# Antibody replacements at a helical surface of the TNT 1-94 Pol polyprotein

The binder covers a mostly helical surface near the N-terminus of the target sequence, where lysines, arginines and glutamines lie among alanines and other aliphatic residues. The target is the retrovirus-related Pol polyprotein from transposon TNT 1-94 of Pentapetalae, possibly a single domain of it, and the binder is an antibody Fv of 224 residues. All structures and binding outcomes here come from prediction, and none is measured.

Target: MRQKHQGSTKVKRAQLQALRREFELLTMKEGEKVDIFLGRALSMVNKMKSNGENMEQSMVVSKILRSLTSKYNYIVCSIEESNDLSSLTLDELHGSLLVHEQRMQEQSVEEQVLKISQDESLGQGRG

Starting antibody: VH: EVKLVESEGGLVQPGSSMKFSCTASGFTFSDYWMAWVRQVPGKGLEWVANIIQSFDLKDYLDSLKSRFIISRDNAKNILYLQMSSLKSEDTATYYCARIDDDLILDYWGQGTTLTVSS VL: DIVMTQSQKFMSTSVGDRVSVTCKASQNIDDYLAWYQQKPGQSPKALIYSASTRASGVPDRFTGSGSGTDFTLTINNVQSEDLAYFCQQSFSLLLTFGGGTKLEIK

Backbone model:
Amino acid sequence: MRQKHQGSTKVKRAQLQALRREFELLTMKEGEKVDIFLGRALSMVNKMKSNGENMEQSMVVSKILRSLTSKYNYIVCSIEESNDLSSLTLDELHGSLLVHEQRMQEQSVEEQVLKISQDESLGQGRG
Amino acid sequence: EVKLVESEGGLVQPGSSMKFSCTASGFTFSDYWMAWVRQVPGKGLEWVANIIQSFDLKDYLDSLKSRFIISRDNAKNILYLQMSSLKSEDTATYYCARIDDDLILDYWGQGTTLTVSS
Amino acid sequence: DIVMTQSQKFMSTSVGDRVSVTCKASQNIDDYLAWYQQKPGQSPKALIYSASTRASGVPDRFTGSGSGTDFTLTINNVQSEDLAYFCQQSFSLLLTFGGGTKLEIK
């Protein structure tokens, strides 16, 4: 009876197999915010743990660092050079990524304002 | 009594899209994994796709994953199969099936026939 | 992908006989093997899961055996029906089926 709702050994194995594959394929999407991406990653980690996977924080940190979009390359390199990844917490990583994301958003807004000004002076034919 | 009822099949032309639904009753739908299996007339069974309870975890036969999408609505107890860019080799009877805790397909619908022909 | 092979597509037999339907996996699948029966014009019905466990309501004239790569469904006291039998692996979530074996009853 309880096996159907909590999963049998076969169902737990199958579910963990699917979650491992999805975790291996996990990457940050273009335009995705750090909070959303980390939320997706941690949701998968928590589901794997509840199905019997033993996941060390350092493994999760390493996967997150490898899975960011290329616009985070500098902060990834900086974090890897400045920290012992075996002891870096997810909270510390999250904080560093949020600070970097904010700085990039401020730069991106400045570039879009300049582009809009150029478009208004050169091309007004959008309809 | 466990029941799985597939939506009506049809005749479509190559390149068309079609969506099958499967209405489940007699069990707690959201507790079960579900699958689609197809069978070309006179031929064997071919697994198409499966989906777990309430997650977006889905698996497909490799040759179909670019064209077929499995999904479910747990509030309505409906399993779906969205099929696009249909080819003549997709002609088959499609079965909705429930996956139990021992990973068997323990209840099957009566099947619905898709014919893809010019 | 795990390939499931049922080497005999057809088997001739008589009512009352004992027959063995075989299934071979391309890799070790432990006991993650199910057998299904299909009557003409009907949906498949589960017979055996976990290689040797009968599903609810299945008569004991159906027995499953094997593990790893080689599996057998033994059918005692064959009935006068024209039936097909399929194996299916669940070791991977791709749930592949064997090609099927059809009994031709004399």

Numbering runs sequentially along each chain, and antibody residues are marked heavy or light. Each design is compared with its parent sequence, the best one up to that point.

## Heavy CDR-H1 and CDR-H2

The first design replaces Y with T at heavy position 32, W with E at 33 and D with Y at 59. The starting antibody has no reliable placement, so the original contacts are unknown. Predicted affinity declines. The variant cannot be placed reliably either, which leaves the result unexplained.

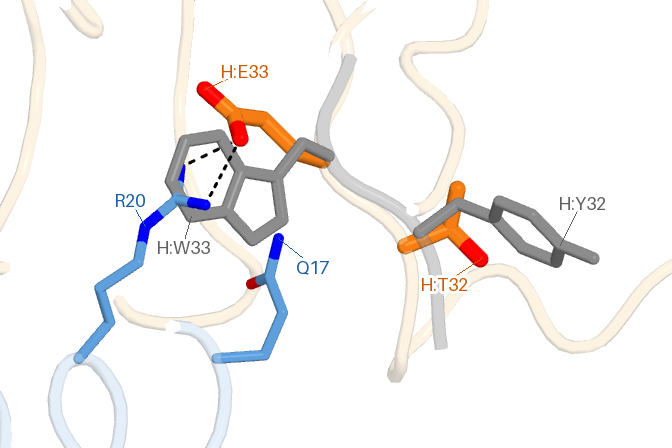
Heavy W to E at 33 and Y to T at 32 near target Q17 and R20, with the old binder laid onto the new pose, old side chains in gray, new ones in orange and target residues in blue. Each close-up shows one of several predicted models, with close polar atoms joined by dashes; the text counts only contacts that most of the models share.

The next replacement is L to I at heavy position 57, again with no known prior contacts. The modelled hold on the target is stronger, and this becomes the parent sequence. A defined pose emerges, with heavy I57 against target A18, L19 and E22. The beta-branched side chain may fit this partly nonpolar patch better than leucine.

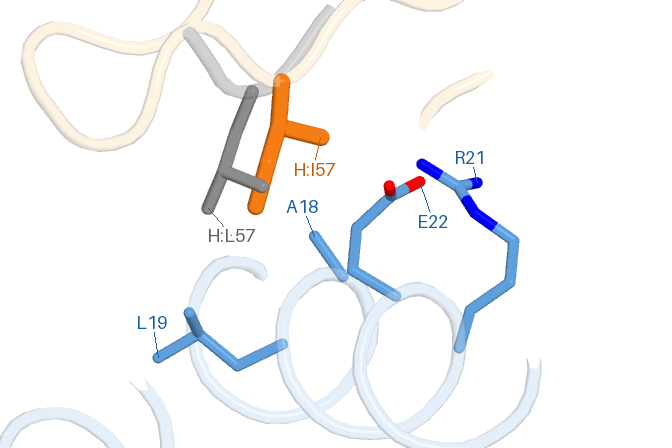
Heavy L to I at 57, with target A18, L19, R21 and E22.

## The heavy loops and light CDR-L3

One design combines D to E at heavy position 31, I to L at heavy 52 and S to L at light 92. Neither heavy residue has a steady contact, and light S92 grazes target Q17. Binding is predicted to be looser, and the set is dropped. Heavy L52 brushes target Q15 and A18, while light L92 still only grazes Q17. These marginal contacts do not explain the loss.

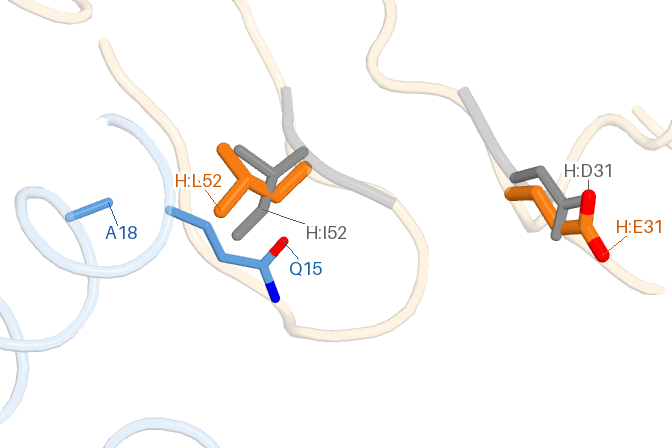
Heavy D to E at 31 and I to L at 52, with target Q15 and A18.

Another changes I to V at heavy position 57, K to G at heavy 58 and L to F at light 93. Beforehand, heavy I57 rests on target A18, L19 and E22, heavy K58 skims R21, and light L93 covers A14 and A18. Computed affinity falls far below that of the parent sequence, and no dependable pose remains. Lost packing, a more flexible loop or crowding by phenylalanine could each contribute.

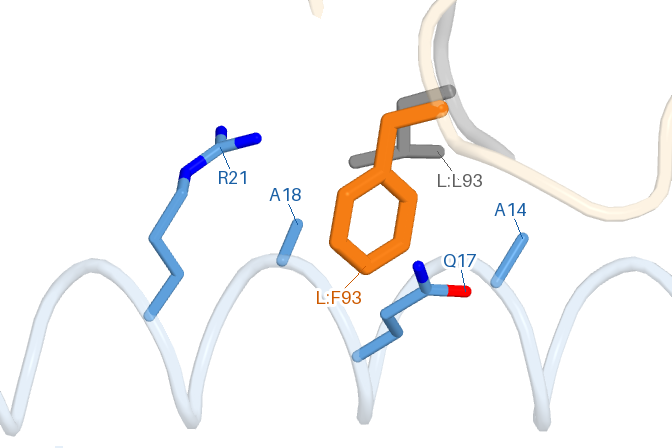
Light L to F at 93, laid onto the earlier pose, with target A14, Q17, A18 and R21.

Heavy D to E at position 31 and I to L at 52 return, now with S to V at heavy 54. Of the old residues, only the serine has a steady contact, a hydrogen bond to target K47. The predicted hold strengthens, and all three replacements are carried forward. Heavy V54 lies against target Q15 and K47, while heavy E31 just reaches K4 and heavy L52 just reaches A18. Valine may suit the methylene groups of glutamine and lysine, although its contribution is not isolated.

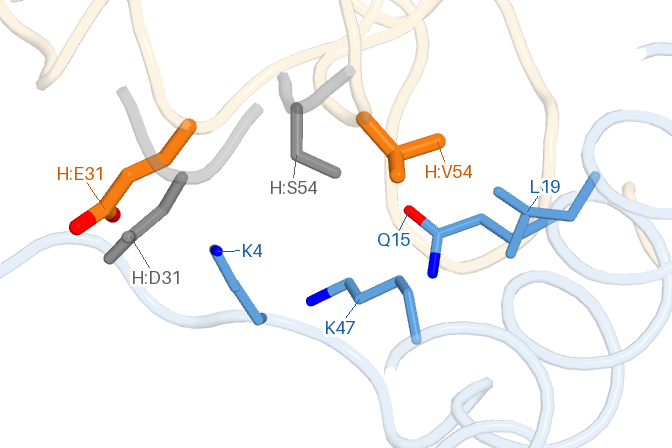
Heavy S to V at 54 and D to E at 31, with target K4, Q15, L19 and K47.

Q to P at heavy position 53 replaces a residue in faint contact with target Q15. Modelled binding is tighter, and the proline is kept. Its own contact stays faint, but heavy W33 gains a hydrogen bond to Q15. Proline restricts the backbone, so it may act by settling the neighboring loops.

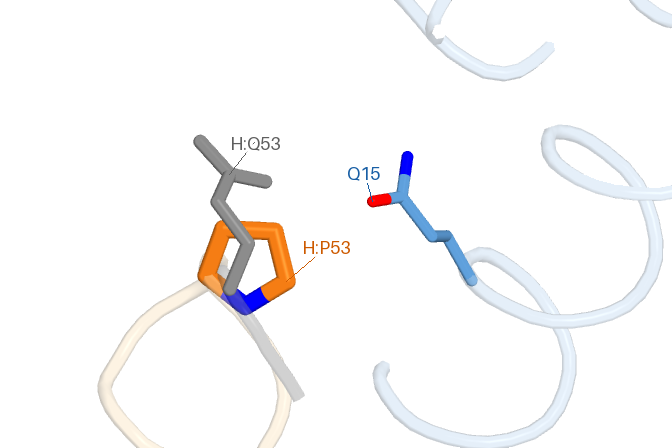
Heavy Q to P at 53, with target Q15.

## Light CDR-L3 beside target Q17 and R21

S to L at light position 92 now appears alone, where serine grazes target Q17. Predicted affinity drops below that of the parent sequence. Leucine makes the same marginal contact, perhaps leaving its nonpolar surface exposed in this pose.

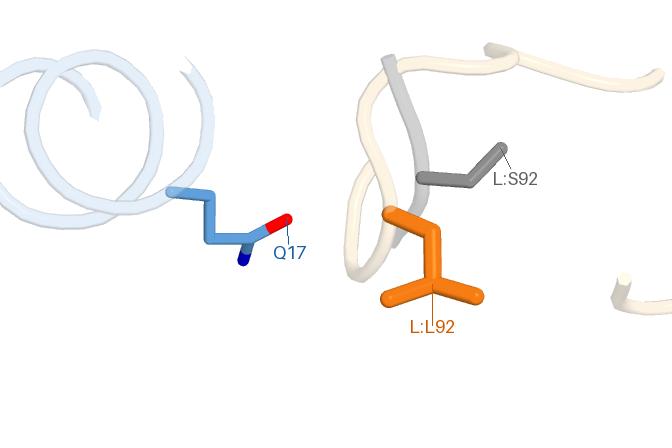
Light S to L at 92, with target Q17.

L to R at light position 94 changes a residue with no lasting target contact. The computed hold is weaker, so leucine stays. The arginine sits near target R21, and heavy D101 loses its packing against target S8. Repulsion between the positive charges, with no packing to offset it, is a plausible cause.

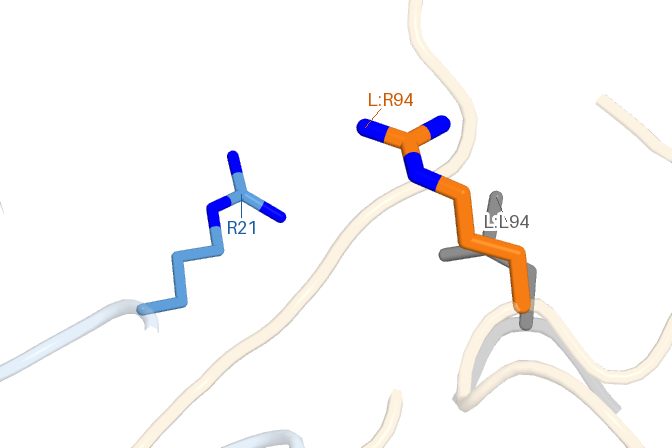
Light L to R at 94, with target R21.

## Across the combining site

W to V at heavy position 33 removes an indole that covers target V11, A14 and Q15 and hydrogen bonds to Q15. Binding is expected to be far looser than for the parent sequence. The antibody loses its defined placement, suggesting that valine alone cannot supply the surface this pose needs.

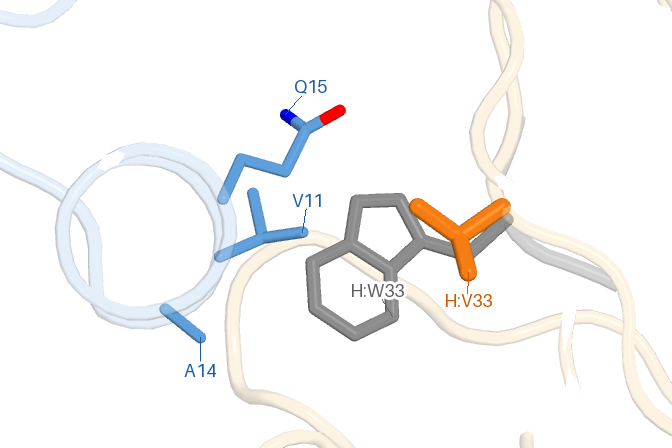
Heavy W to V at 33, with target V11, A14 and Q15.

The next design changes F to V at heavy position 55, D to N at heavy 101 and Y to Q at light 32. Heavy F55 sits against target L19, S43, M44 and K47. Heavy D101 both packs and hydrogen bonds with target H5, S8 and V11, and light Y32 lies on target K10 and R13. Predicted affinity declines sharply, and the set is discarded. No trustworthy pose remains, and the effects of the three replacements cannot be separated.

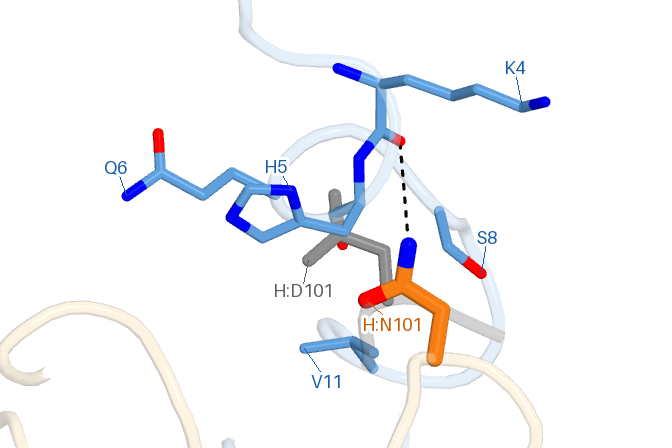
Heavy D to N at 101, with target K4, H5, Q6, S8 and V11.

F to A at heavy position 55 removes only the ring that meets target L19, S43, M44 and K47. The modelled hold weakens, and phenylalanine is retained. Alanine makes no steady contact, heavy W33 loses its bond to target Q15, and heavy I57 leaves A18. New contacts from heavy E31 and Y32 to target K4 apparently do not make up for the lost packing.

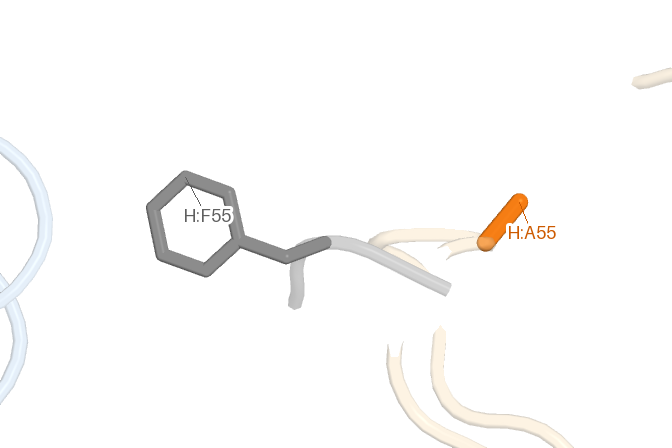
Heavy F to A at 55, with the old binder laid onto the new pose.

Three heavy reversions follow: E to D at position 31, P to Q at 53 and V to S at 54. The glutamate has no steady contact, the proline skims target Q15, and the valine rests on Q15, L19 and K47. Computed binding is much looser, so the parent sequence stands. Heavy S54 only brushes K47, and the other two have no stable contact. Heavy F55 also loses target S43 and M44, and light L93 loses Q17, suggesting that the replaced residues together support packing elsewhere.

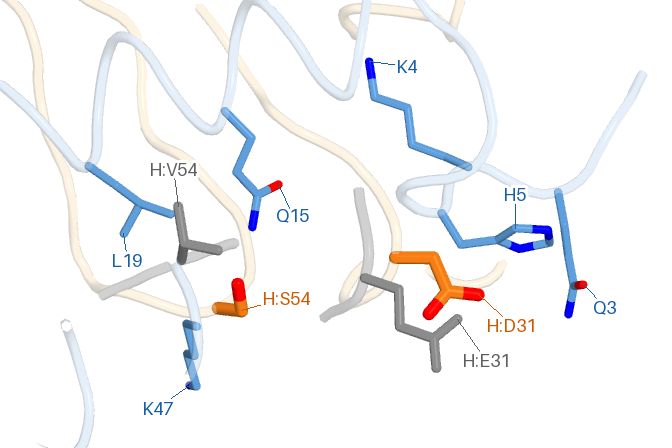
Heavy V to S at 54 and E to D at 31, with target Q3, K4, H5, Q15, L19 and K47.

L to Y at heavy position 103 alters a CDR-H3 residue nestled against target K10, V11 and A14. Predicted affinity falls steeply, and leucine stays. The variant has no reliable pose, possibly because the larger, more polar ring does not fit there.

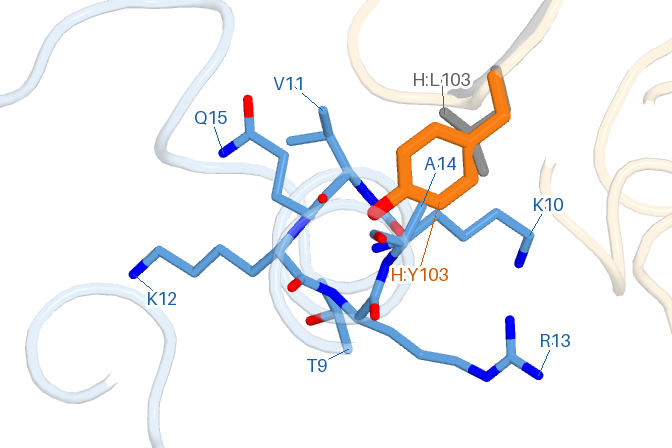
Heavy L to Y at 103, laid onto the earlier pose, with target T9 through Q15.

Another design joins W to V at heavy position 33, S to L at light 92 and L to R at light 94. In the parent sequence, the tryptophan engages target V11, A14 and Q15, the serine grazes Q17, and the leucine has no steady partner. The predicted hold is stronger, although each replacement is unfavorable alone, and all three are carried forward.

The pose shifts. Heavy V33 meets target V11, while light L92 lies against target R20 and R21 and makes a backbone hydrogen bond to Q17. Light R94 packs along R21 despite their like charges. Heavy E31 and Y32 gain packing with target K10, and heavy E31 a backbone hydrogen bond to S8. Meanwhile, heavy V54 leaves target K47, and heavy F55 leaves S43 and M44. The smaller valine may permit an orientation in which the new light residues find useful contacts.

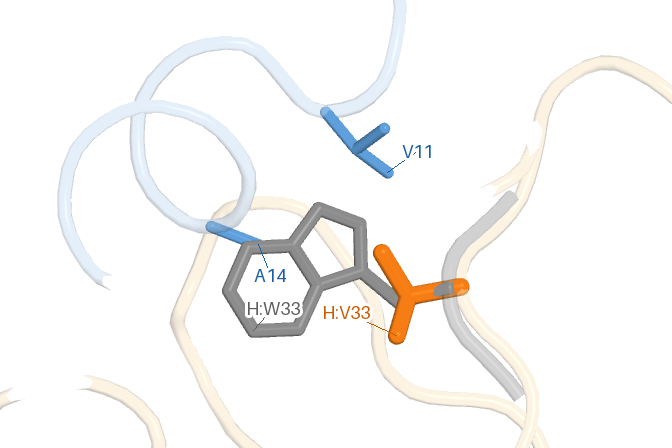
Heavy W to V at 33, with the old binder laid onto the new pose, beside target V11 and A14.

I to L at heavy position 99 exchanges a residue that just reaches target V11 and A14. Expected binding is about level with the parent sequence, which is retained. Leucine makes the same faint contacts, so branching probably matters little here.

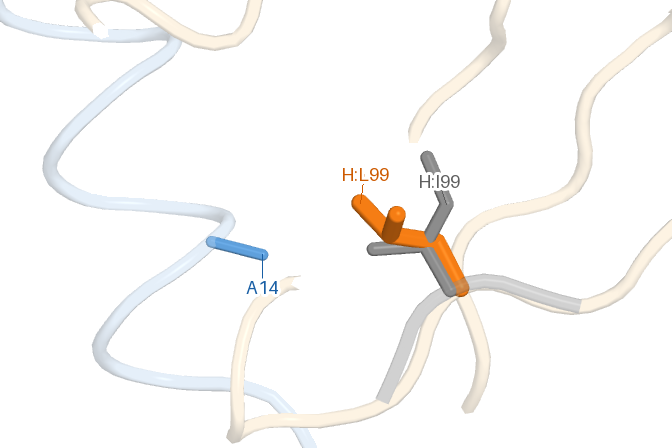
Heavy I to L at 99, with target A14.

## The whole interface

The best design carries heavy E31, V33, L52, P53, V54 and I57 with light L92 and R94. Its interface is confidently modelled, and its predicted binding is far better than that of the starting antibody.

Final antibody: VH: EVKLVESEGGLVQPGSSMKFSCTASGFTFSEYVMAWVRQVPGKGLEWVANILPVFDIKDYLDSLKSRFIISRDNAKNILYLQMSSLKSEDTATYYCARIDDDLILDYWGQGTTLTVSS VL: DIVMTQSQKFMSTSVGDRVSVTCKASQNIDDYLAWYQQKPGQSPKALIYSASTRASGVPDRFTGSGSGTDFTLTINNVQSEDLAYFCQQSFLLRLTFGGGTKLEIK

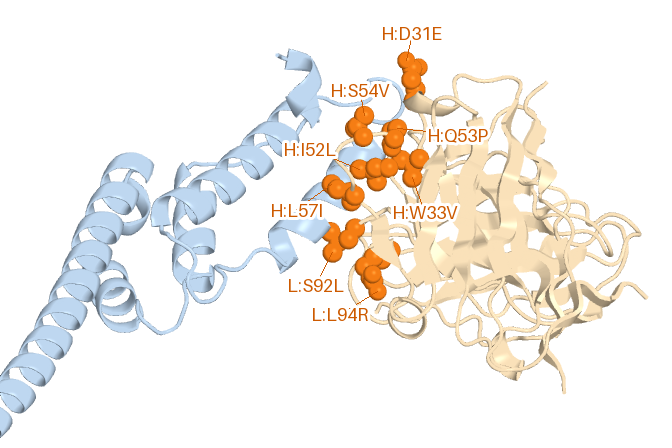
The final complex, with the target in pale blue, the binder in pale orange and side chains that differ from the start as orange spheres.

The predictions favor nonpolar side chains along target V11, A14, A18 and L19, supplied by heavy V33, L52, P53, I57 and L103 and light L93. They also favor an aromatic ring at heavy 55, which reaches target H5, G7, Q15, L19 and K47. Polar partners border this strip: heavy D101 hydrogen bonds to the backbone of target K12 and R13, heavy D59 forms a salt bridge with target R21, and light Y32 hydrogen bonds to target Q17 and R20. None of these three is tested alone.

The predictions disfavor alanine at heavy 55, tyrosine at heavy 103 and the joint reversion of heavy 31, 53 and 54. They favor heavy V33, light L92 and light R94 as a group, in the shifted pose, and argue against introducing any one of them by itself.